Scientist: A tryptophan sits on one of the target's helices, between an arginine and an isoleucine. What protein is this, and what faces it?

Colleague: It is a DUF7793 domain-containing protein from Maribellus, possibly just one domain, facing a helical minibinder of 83 residues. Every structure and effect here comes from computational prediction, and none has been confirmed by experiment.

Scientist: The target sequence is: MKEQIKISKISENEYLVGNNITSLMNPNTILVEAVGDQTDELALALKKVCEQLAAPVTGKINYLIDLNRCGKNSKKARATWIEMNSQERTSFVALYGLHPVAKVLATFIMGASGKKNFRFFNRREEALVWLTQMNGTINND

The starting binder is: MKPSSDRESKFMMLFLFQVIDLFSELPEESEKKDIKEEEIQDIIVRIADALVKVMSEGPKDEDDIDDEIEEVLEKLINELFKK

Computed backbone of the complex, before any changes:
């Protein structure tokens, strides 16, 4: 059954996509506060909103993902996140709010993959510090 | 020309999201479980073995790969938090 996703513009740089709070933070970081189950239609709507938020930004986009209230991801949602990560514009991804064991396993998985663009944190503030440091490396082309 | 690491990267991402999903279903009490370092290392080894199997033997369709990863992780998580 097709799900209709409500998209509400909260401000110039902030949208409510279903229950997900999605915003552009200075200068190039999109914050996604994931709330509840991430369904097929929700993931597609979120991807569109993230593209809209990214459009005026010059250069690469970082993601900051709050998982504290995130529910289950559908198969299509997982595929959508992977597609977004594969985009040339996608740079660093910082996640926080994971179960403590999941954080250890996720860190191992990403370390084993050799992907250095993902990192897991306990708190938003730590993630933001890391993203700021990584932005310095992006600008050193 | 994209190297095989692109497929490997997608594989690891599917694994990552499956870990996040399955652990998000656990009750809050599980966050207080004192899991010994040796148990965590055993889980890591078993995940590595499962990764190798799915990457070398599994289907190449992303949906089928996602299903196989889910089965493997459900078994491992049940072993960890059962009893």
């Amino acid at each position: 059954m097709k799900e209709q996703i409500k998209i509400s513009k909260i401000s110039e740089n902030e949208y409510l996509v279903g229950n997900n709070i999605t915003s552009l933070m200075n200068p190039n970081t999109i914050l996604v506060e994931a709330v509840g189950d991430q369904t097929d239609e929700l993931a597609l709507a979120l991807k569109k909103v993230c593209e809209q938020l990214a459009a005026p930004v010059t250069g690469k986009i970082n993601y900051l993902i709050d998982l504290n209230r995130c529910g289950k991801n559908s198969k299509k949602a997982r595929a959508t996140w992977i597609e977004m990560n594969s985009q040339e514009r996608t740079s660093f991804v910082a996640l926080y709010g994971l179960h403590p064991v999941a954080k250890v396993l996720a860190t191992f998985i990403m370390g084993a993959s050799g992907k250095k663009n993902f990192r897991f944190f306990n708190r938003r503030e730590e993630a933001l510090v890391w993203l700021t440091q990584m932005n310095g490396t992006i600008n050193n082309d | 020309m994209k190297p095989s690491s692109d497929r490997e990267s997608k594989f690891m991402m599917l694994f990552l999201f499956q870990v996040i999903d399955l652990f998000s279903e656990l009750p809050e009490e599980s966050e207080k479980k004192d899991i010994k370092e040796e148990e965590i290392q055993d889980i890591i080894v078993r995940i590595a073995d499962a990764l190798v199997k799915v990457m070398s033997e599994g289907p190449k369709d992303e949906d089928d790969i996602d299903d196989e990863i889910e089965e493997v992780l459900e078994k491992l998580i049940n072993e960890l938090f059962k009893k």

How do they meet?

Colleague: The binder's first helix lies across the target's W81, I82, A106, M110, F118 and F120. Its third helix covers target L105 and F108, and its fourth offers aspartates to target K75 and R78. This is the initial working design, and each step is compared with the working design of the moment.

Scientist: What do K to R at position 10 and L to Q at position 16 do together?

Colleague: Predicted affinity decreases, and both are dropped. Binder K10 originally touches target I82, while L16 nestles among A106, M110, F118 and F120. The mutant cannot be placed reliably, so its contacts are unknown. A polar amide in that oily pocket is a plausible cause, but the mutations are not separated.

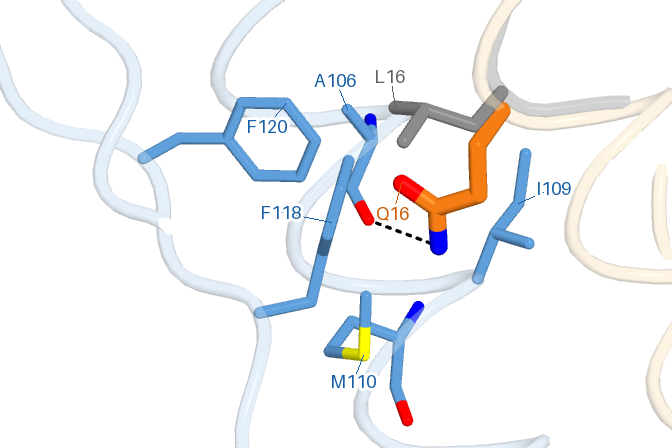
L to Q at position 16 near target A106, M110, F118 and F120, with the old side chain gray, the new one orange and target residues blue. Each close-up shows one of several predicted models, with close polar atoms joined by dashes; a bond that most other predictions lack is treated as absent in the text.

Scientist: What about M to I at position 13?

Colleague: Computed binding goes down, so methionine stays. It reaches target I82, N85, K115 and F118, whereas isoleucine misses F118. Binder S9 also loses its hydrogen bond to K115, and binder F17 its contact with I82. The shorter, branched side chain probably cannot reach deep enough.

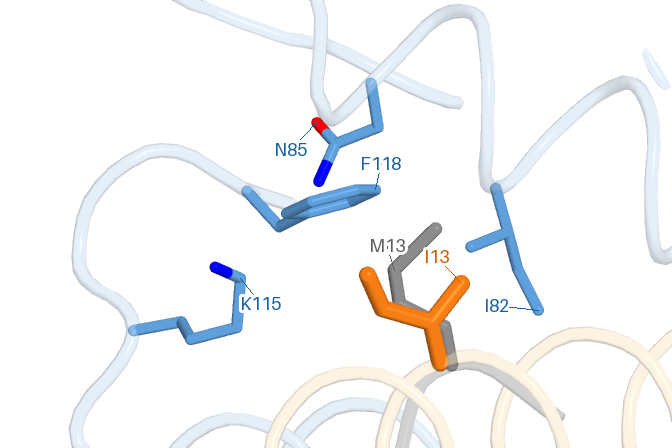
M to I at position 13, with target I82, N85, K115 and F118.

Scientist: And M to F at position 13?

Colleague: This is predicted to improve binding and enters the working design. The ring keeps target I82 and F118 and adds M110, giving up N85 and K115 in this model. Other contacts shift too, including a new salt bridge from binder D63 to target K75. I infer that a large, flat side chain fills this hydrophobic hollow better.

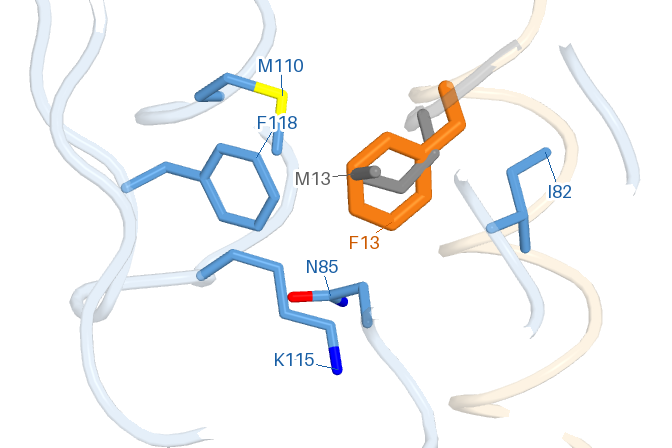
M to F at position 13, with target I82, N85, M110, K115 and F118.

Scientist: How does D to N at position 21 fare?

Colleague: Predicted affinity increases, and asparagine is kept. Both residues lie against target K72 and N73 and hydrogen-bond to the N73 backbone. Asparagine gives up aspartate's other hydrogen bond to N73 and its salt bridge with R78, while binder F17 gains N73 and binder S24 gains G71. Perhaps a neutral amide, cheaper to strip of water than a carboxylate, settles more easily against this loop.

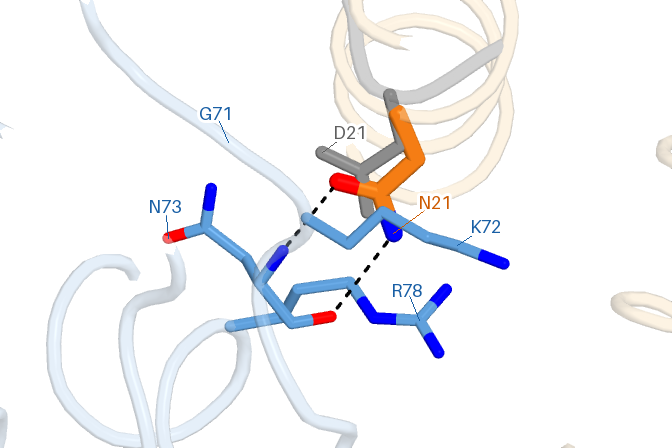
D to N at position 21, with target G71, K72, N73 and R78.

Scientist: What happens with S to V at position 24?

Colleague: It is expected to reduce affinity, so serine remains. Serine touches target G71, and valine adds C70. However, binder F17 loses N73, and binder S30 loses its hydrogen bond to H99. A branched side chain may crowd the target loop and nudge the binder out of place.

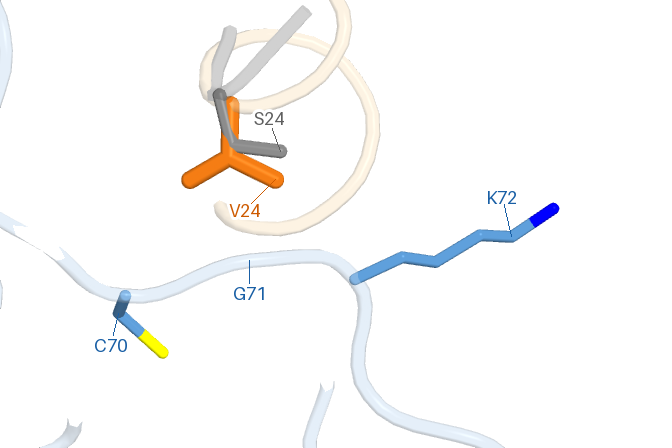
S to V at position 24, with target C70, G71 and K72.

Scientist: Suppose we combine M to A at position 12 with L to I at position 22?

Colleague: Computed binding goes up, and both carry forward. Methionine rests against target I109 and S113, while alanine only grazes those and M110. Position 22 has no stable target contact with either residue, and the bond from binder S30 to H99 disappears. These contacts don't explain the gain, and neither mutation can be credited alone.

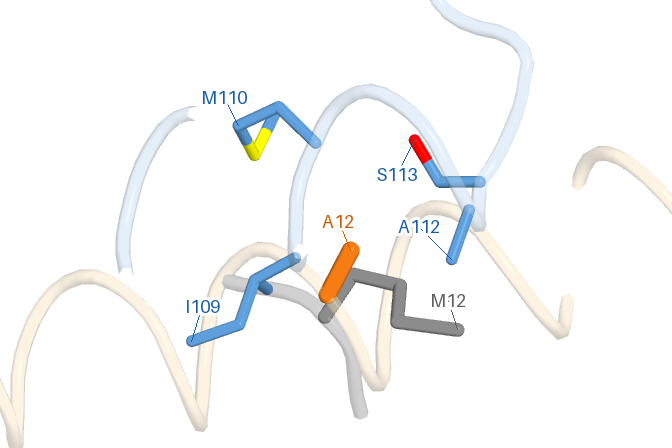
M to A at position 12, with target I109, M110, A112 and S113.

Scientist: What does E to Y at position 62 do?

Colleague: Predicted affinity is essentially unchanged, and glutamate stays. Neither side chain engages the target from this spot on the fourth helix, so the ring presumably has nothing to grip.

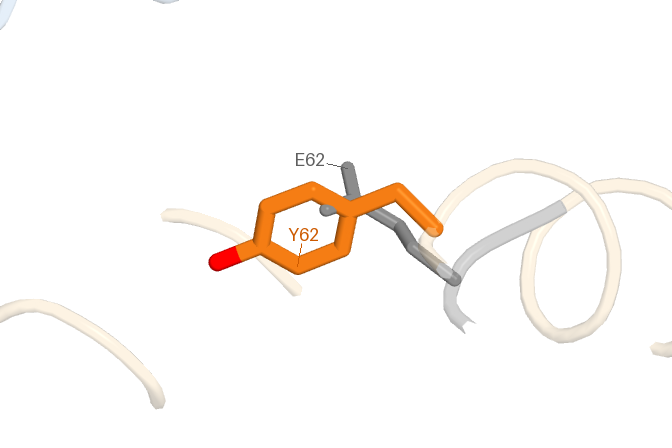
E to Y at position 62, with no target residue close enough to draw.

Scientist: And reversing a charge, E to K at position 25?

Colleague: Computed binding holds about level, and the mutation is not adopted. Glutamate forms a salt bridge with target K72, whereas lysine makes no lasting contact. That pair probably contributes little, as is common when water competes for both charges.

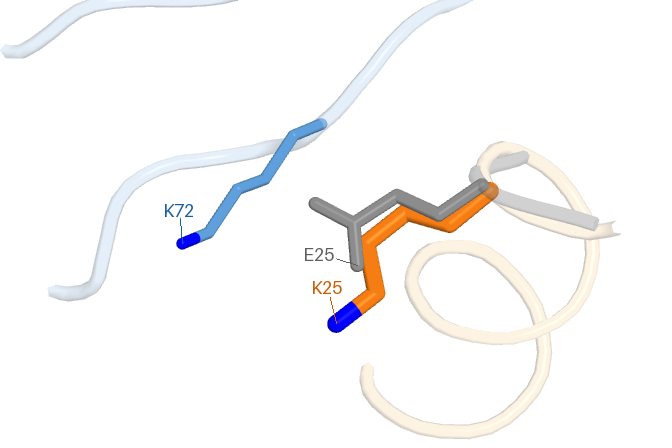
E to K at position 25, with target K72.

Scientist: How about F to M at position 23?

Colleague: No real change in affinity is predicted, so phenylalanine stays. Its ring meets target H99, V101, A102 and L105, while methionine retains only H99 and A102. A flexible hydrophobic side chain seems to cover enough of this patch.

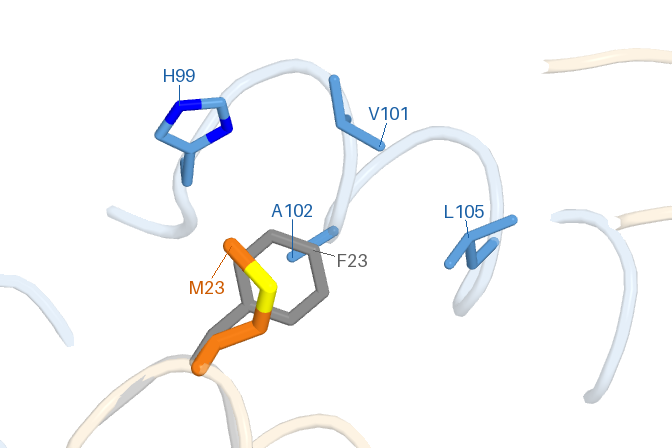
F to M at position 23, with target H99, V101, A102 and L105.

Scientist: What comes of L to Q at position 51?

Colleague: It is expected to enhance affinity and joins the working design. Leucine, on the third helix, only brushes target A112, and glutamine lightly touches F108, I109 and A112. A polar side chain might suit this rim position, but such faint contacts leave the reason uncertain.

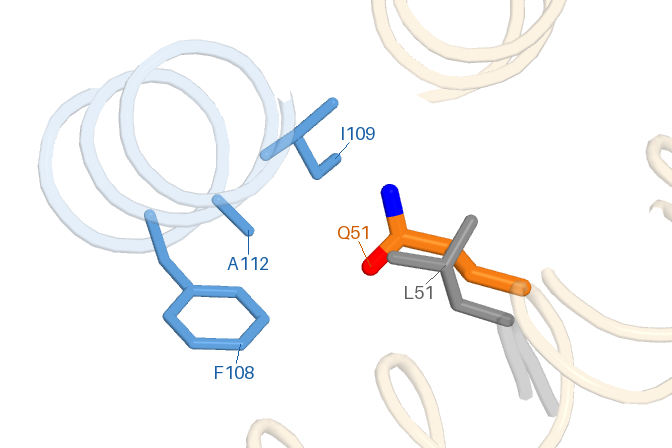
L to Q at position 51, with target F108, I109 and A112.

Scientist: What about K to D at position 2?

Colleague: Predicted affinity stays much the same, and lysine remains. Neither residue holds on to the target from the binder's opening loop. Binder A12 sits more firmly against target M110, to no evident benefit.

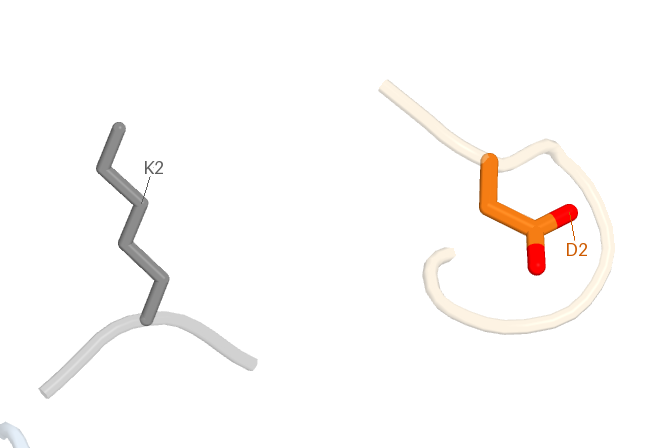
K to D at position 2, with the old binder laid onto the new pose and no target residue close enough to draw.

Scientist: Now take F to W at position 15 with D to K at position 34.

Colleague: The pair is predicted to improve binding, and both are retained. Either ring at 15 leans on target I109, while loop position 34 has no settled contact before or after. Binder F17 loses N73 and binder I47 loses I109. Tryptophan may cover I109 more fully, or the charge reversal may help indirectly; this step cannot tell which.

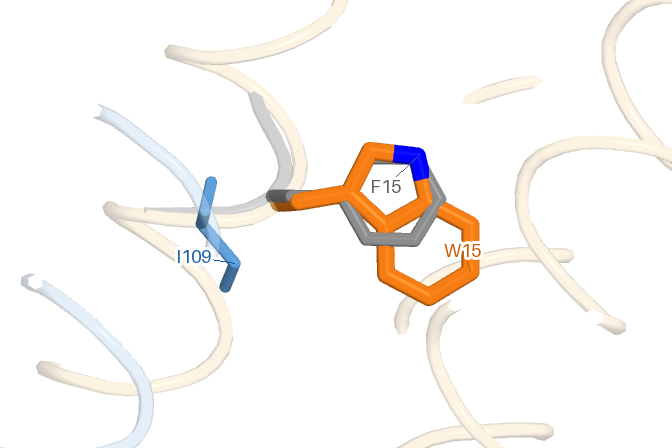
F to W at position 15, with target I109.

Scientist: What does A to G at position 48 change?

Colleague: Computed binding hardly moves, and alanine stays. Its methyl group rests against target F108, which glycine merely skims. That small contact appears dispensable, perhaps because binder I44 also covers F108.

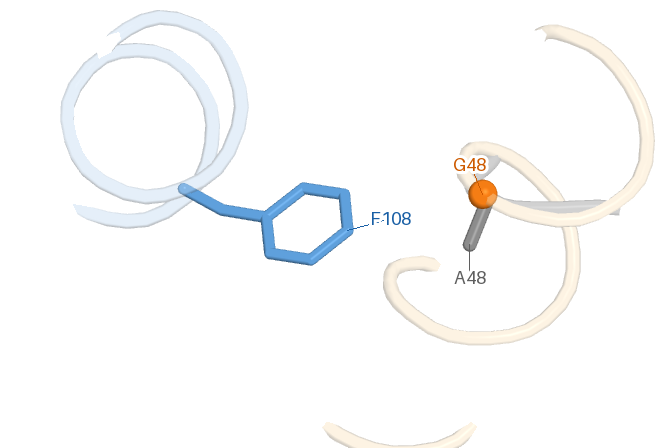
A to G at position 48, with target F108.

Scientist: And S to V at position 24 together with I to F at position 43?

Colleague: Predicted affinity decreases, so neither is kept. Valine adds target C70 and L98 to serine's contact with G71, and phenylalanine meets L105 as isoleucine does. Meanwhile, binder E31 loses its contact and backbone hydrogen bond with H99, and binder I40 loses V104. Both valine variants lose a bond to H99, which fits the idea of crowding, but the phenylalanine's own effect is unknown.

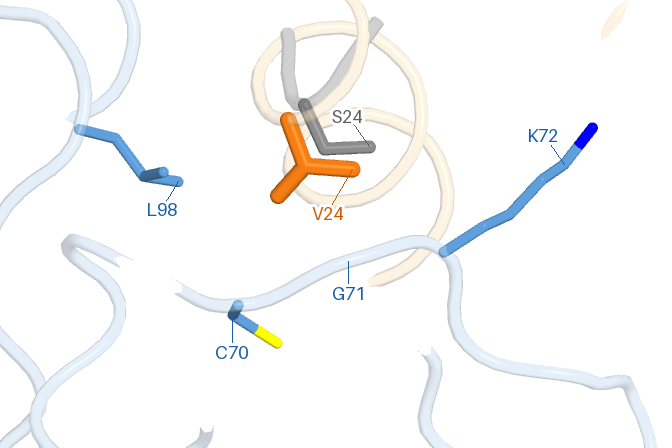
S to V at position 24, with target C70, G71, K72 and L98.

Scientist: What is the effect of Q to M at position 18?

Colleague: Computed binding goes down sharply, and glutamine stays. Glutamine only grazes target R78, whereas methionine presses against it. Binder S9 and A12 gain F118 and binder K10 gains I82, but F13 loses K115, L16 loses F120, and D67 loses its salt bridge with K75. My inference is that a hydrophobic side chain beside the arginine shifts the first helix into a poorer fit.

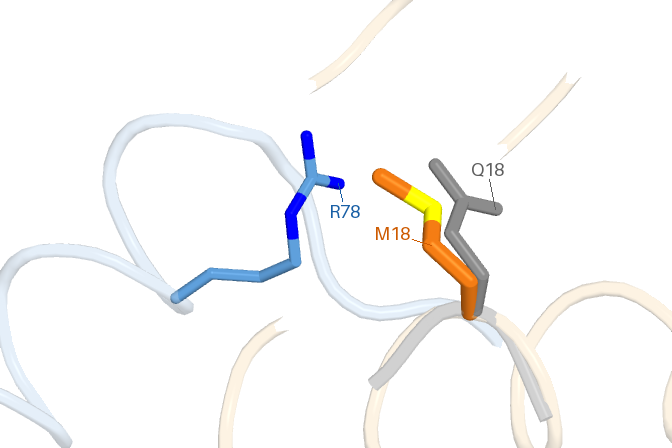
Q to M at position 18, with target R78.

Scientist: How does S to Q at position 5 turn out?

Colleague: It is predicted to leave binding about as it is, so serine remains. Like position 2, this lies in the opening loop, and neither side chain has a stable partner on the target.

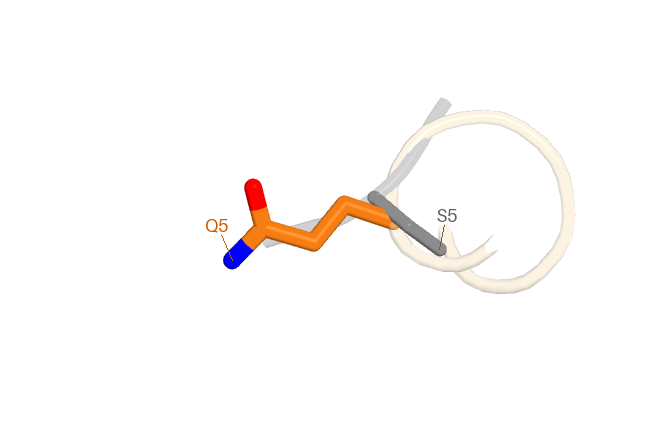
S to Q at position 5, with no target residue close enough to draw.

Scientist: And S to E at position 9?

Colleague: Expected affinity is about the same, and the mutation is left out. Serine now only brushes target K115, while glutamate forms a salt bridge with it, and binder L16 regains F118. As at position 25, a charge pair at the edge seems to add little.

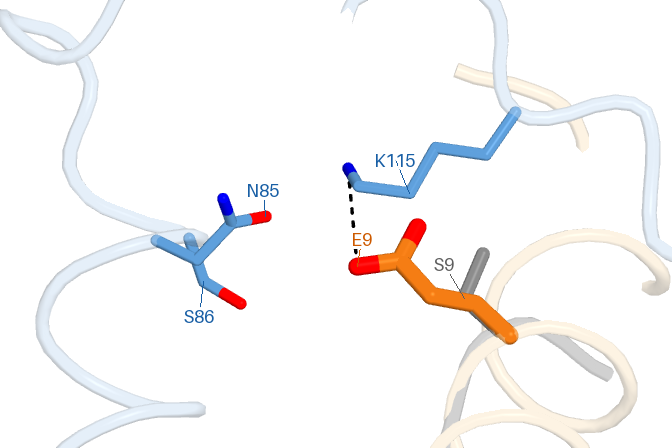
S to E at position 9, with target N85, S86 and K115.

Scientist: Which design comes out best overall?

Colleague: The working design, carrying A12, F13, W15, N21, I22, K34 and Q51. Its predicted affinity is far higher than at the start, and its interface is modelled with confidence.

Its sequence is: MKPSSDRESKFAFLWLFQVINIFSELPEESEKKKIKEEEIQDIIVRIADAQVKVMSEGPKDEDDIDDEIEEVLEKLINELFKK

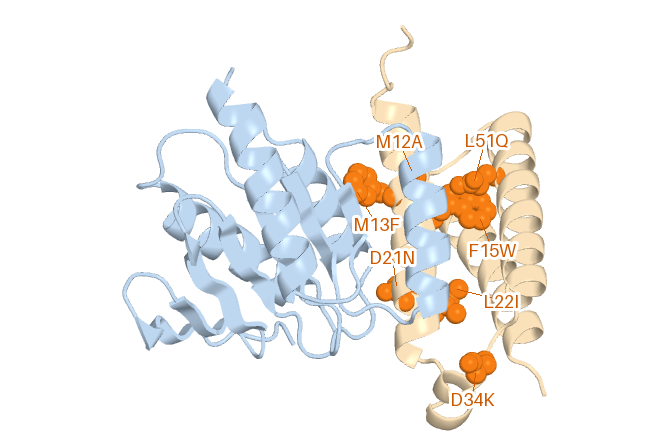
The final complex, with the target pale blue, the binder pale orange and side chains that differ from the start as orange spheres.

Scientist: So what does this target want from a binder?

Colleague: The predictions favor a hydrophobic face on the first helix. Binder F13 fills the hollow formed by target I82, N85, M110, K115 and F118, and does better there than methionine or isoleucine. Binder L16 meets A106, M110 and F120, and F17 lies against R78, W81 and I82, though it is never varied. An aromatic ring at 15 covers target I109, and either phenylalanine or methionine serves at 23, beside H99 and A102.

Around that core, the model has binder I40, I43, I44 and I47 covering target V104, L105 and F108. Binder E31 hydrogen-bonds to H99, while D66 and D67 pair with R78 and K75, though the worth of these contacts is not isolated.

At the margins, the predictions favor neutral, polar side chains: asparagine at 21 against the target's N73 backbone, a small serine at 24 beside G71, and glutamine at 18 and 51. They argue against methionine at 18, valine at 24, isoleucine at 13 and, less certainly, a polar residue at 16. Salt bridges from positions 9 and 25 make little predicted difference, so the snug fit of the first helix deserves attention before extra charge pairs at its edges.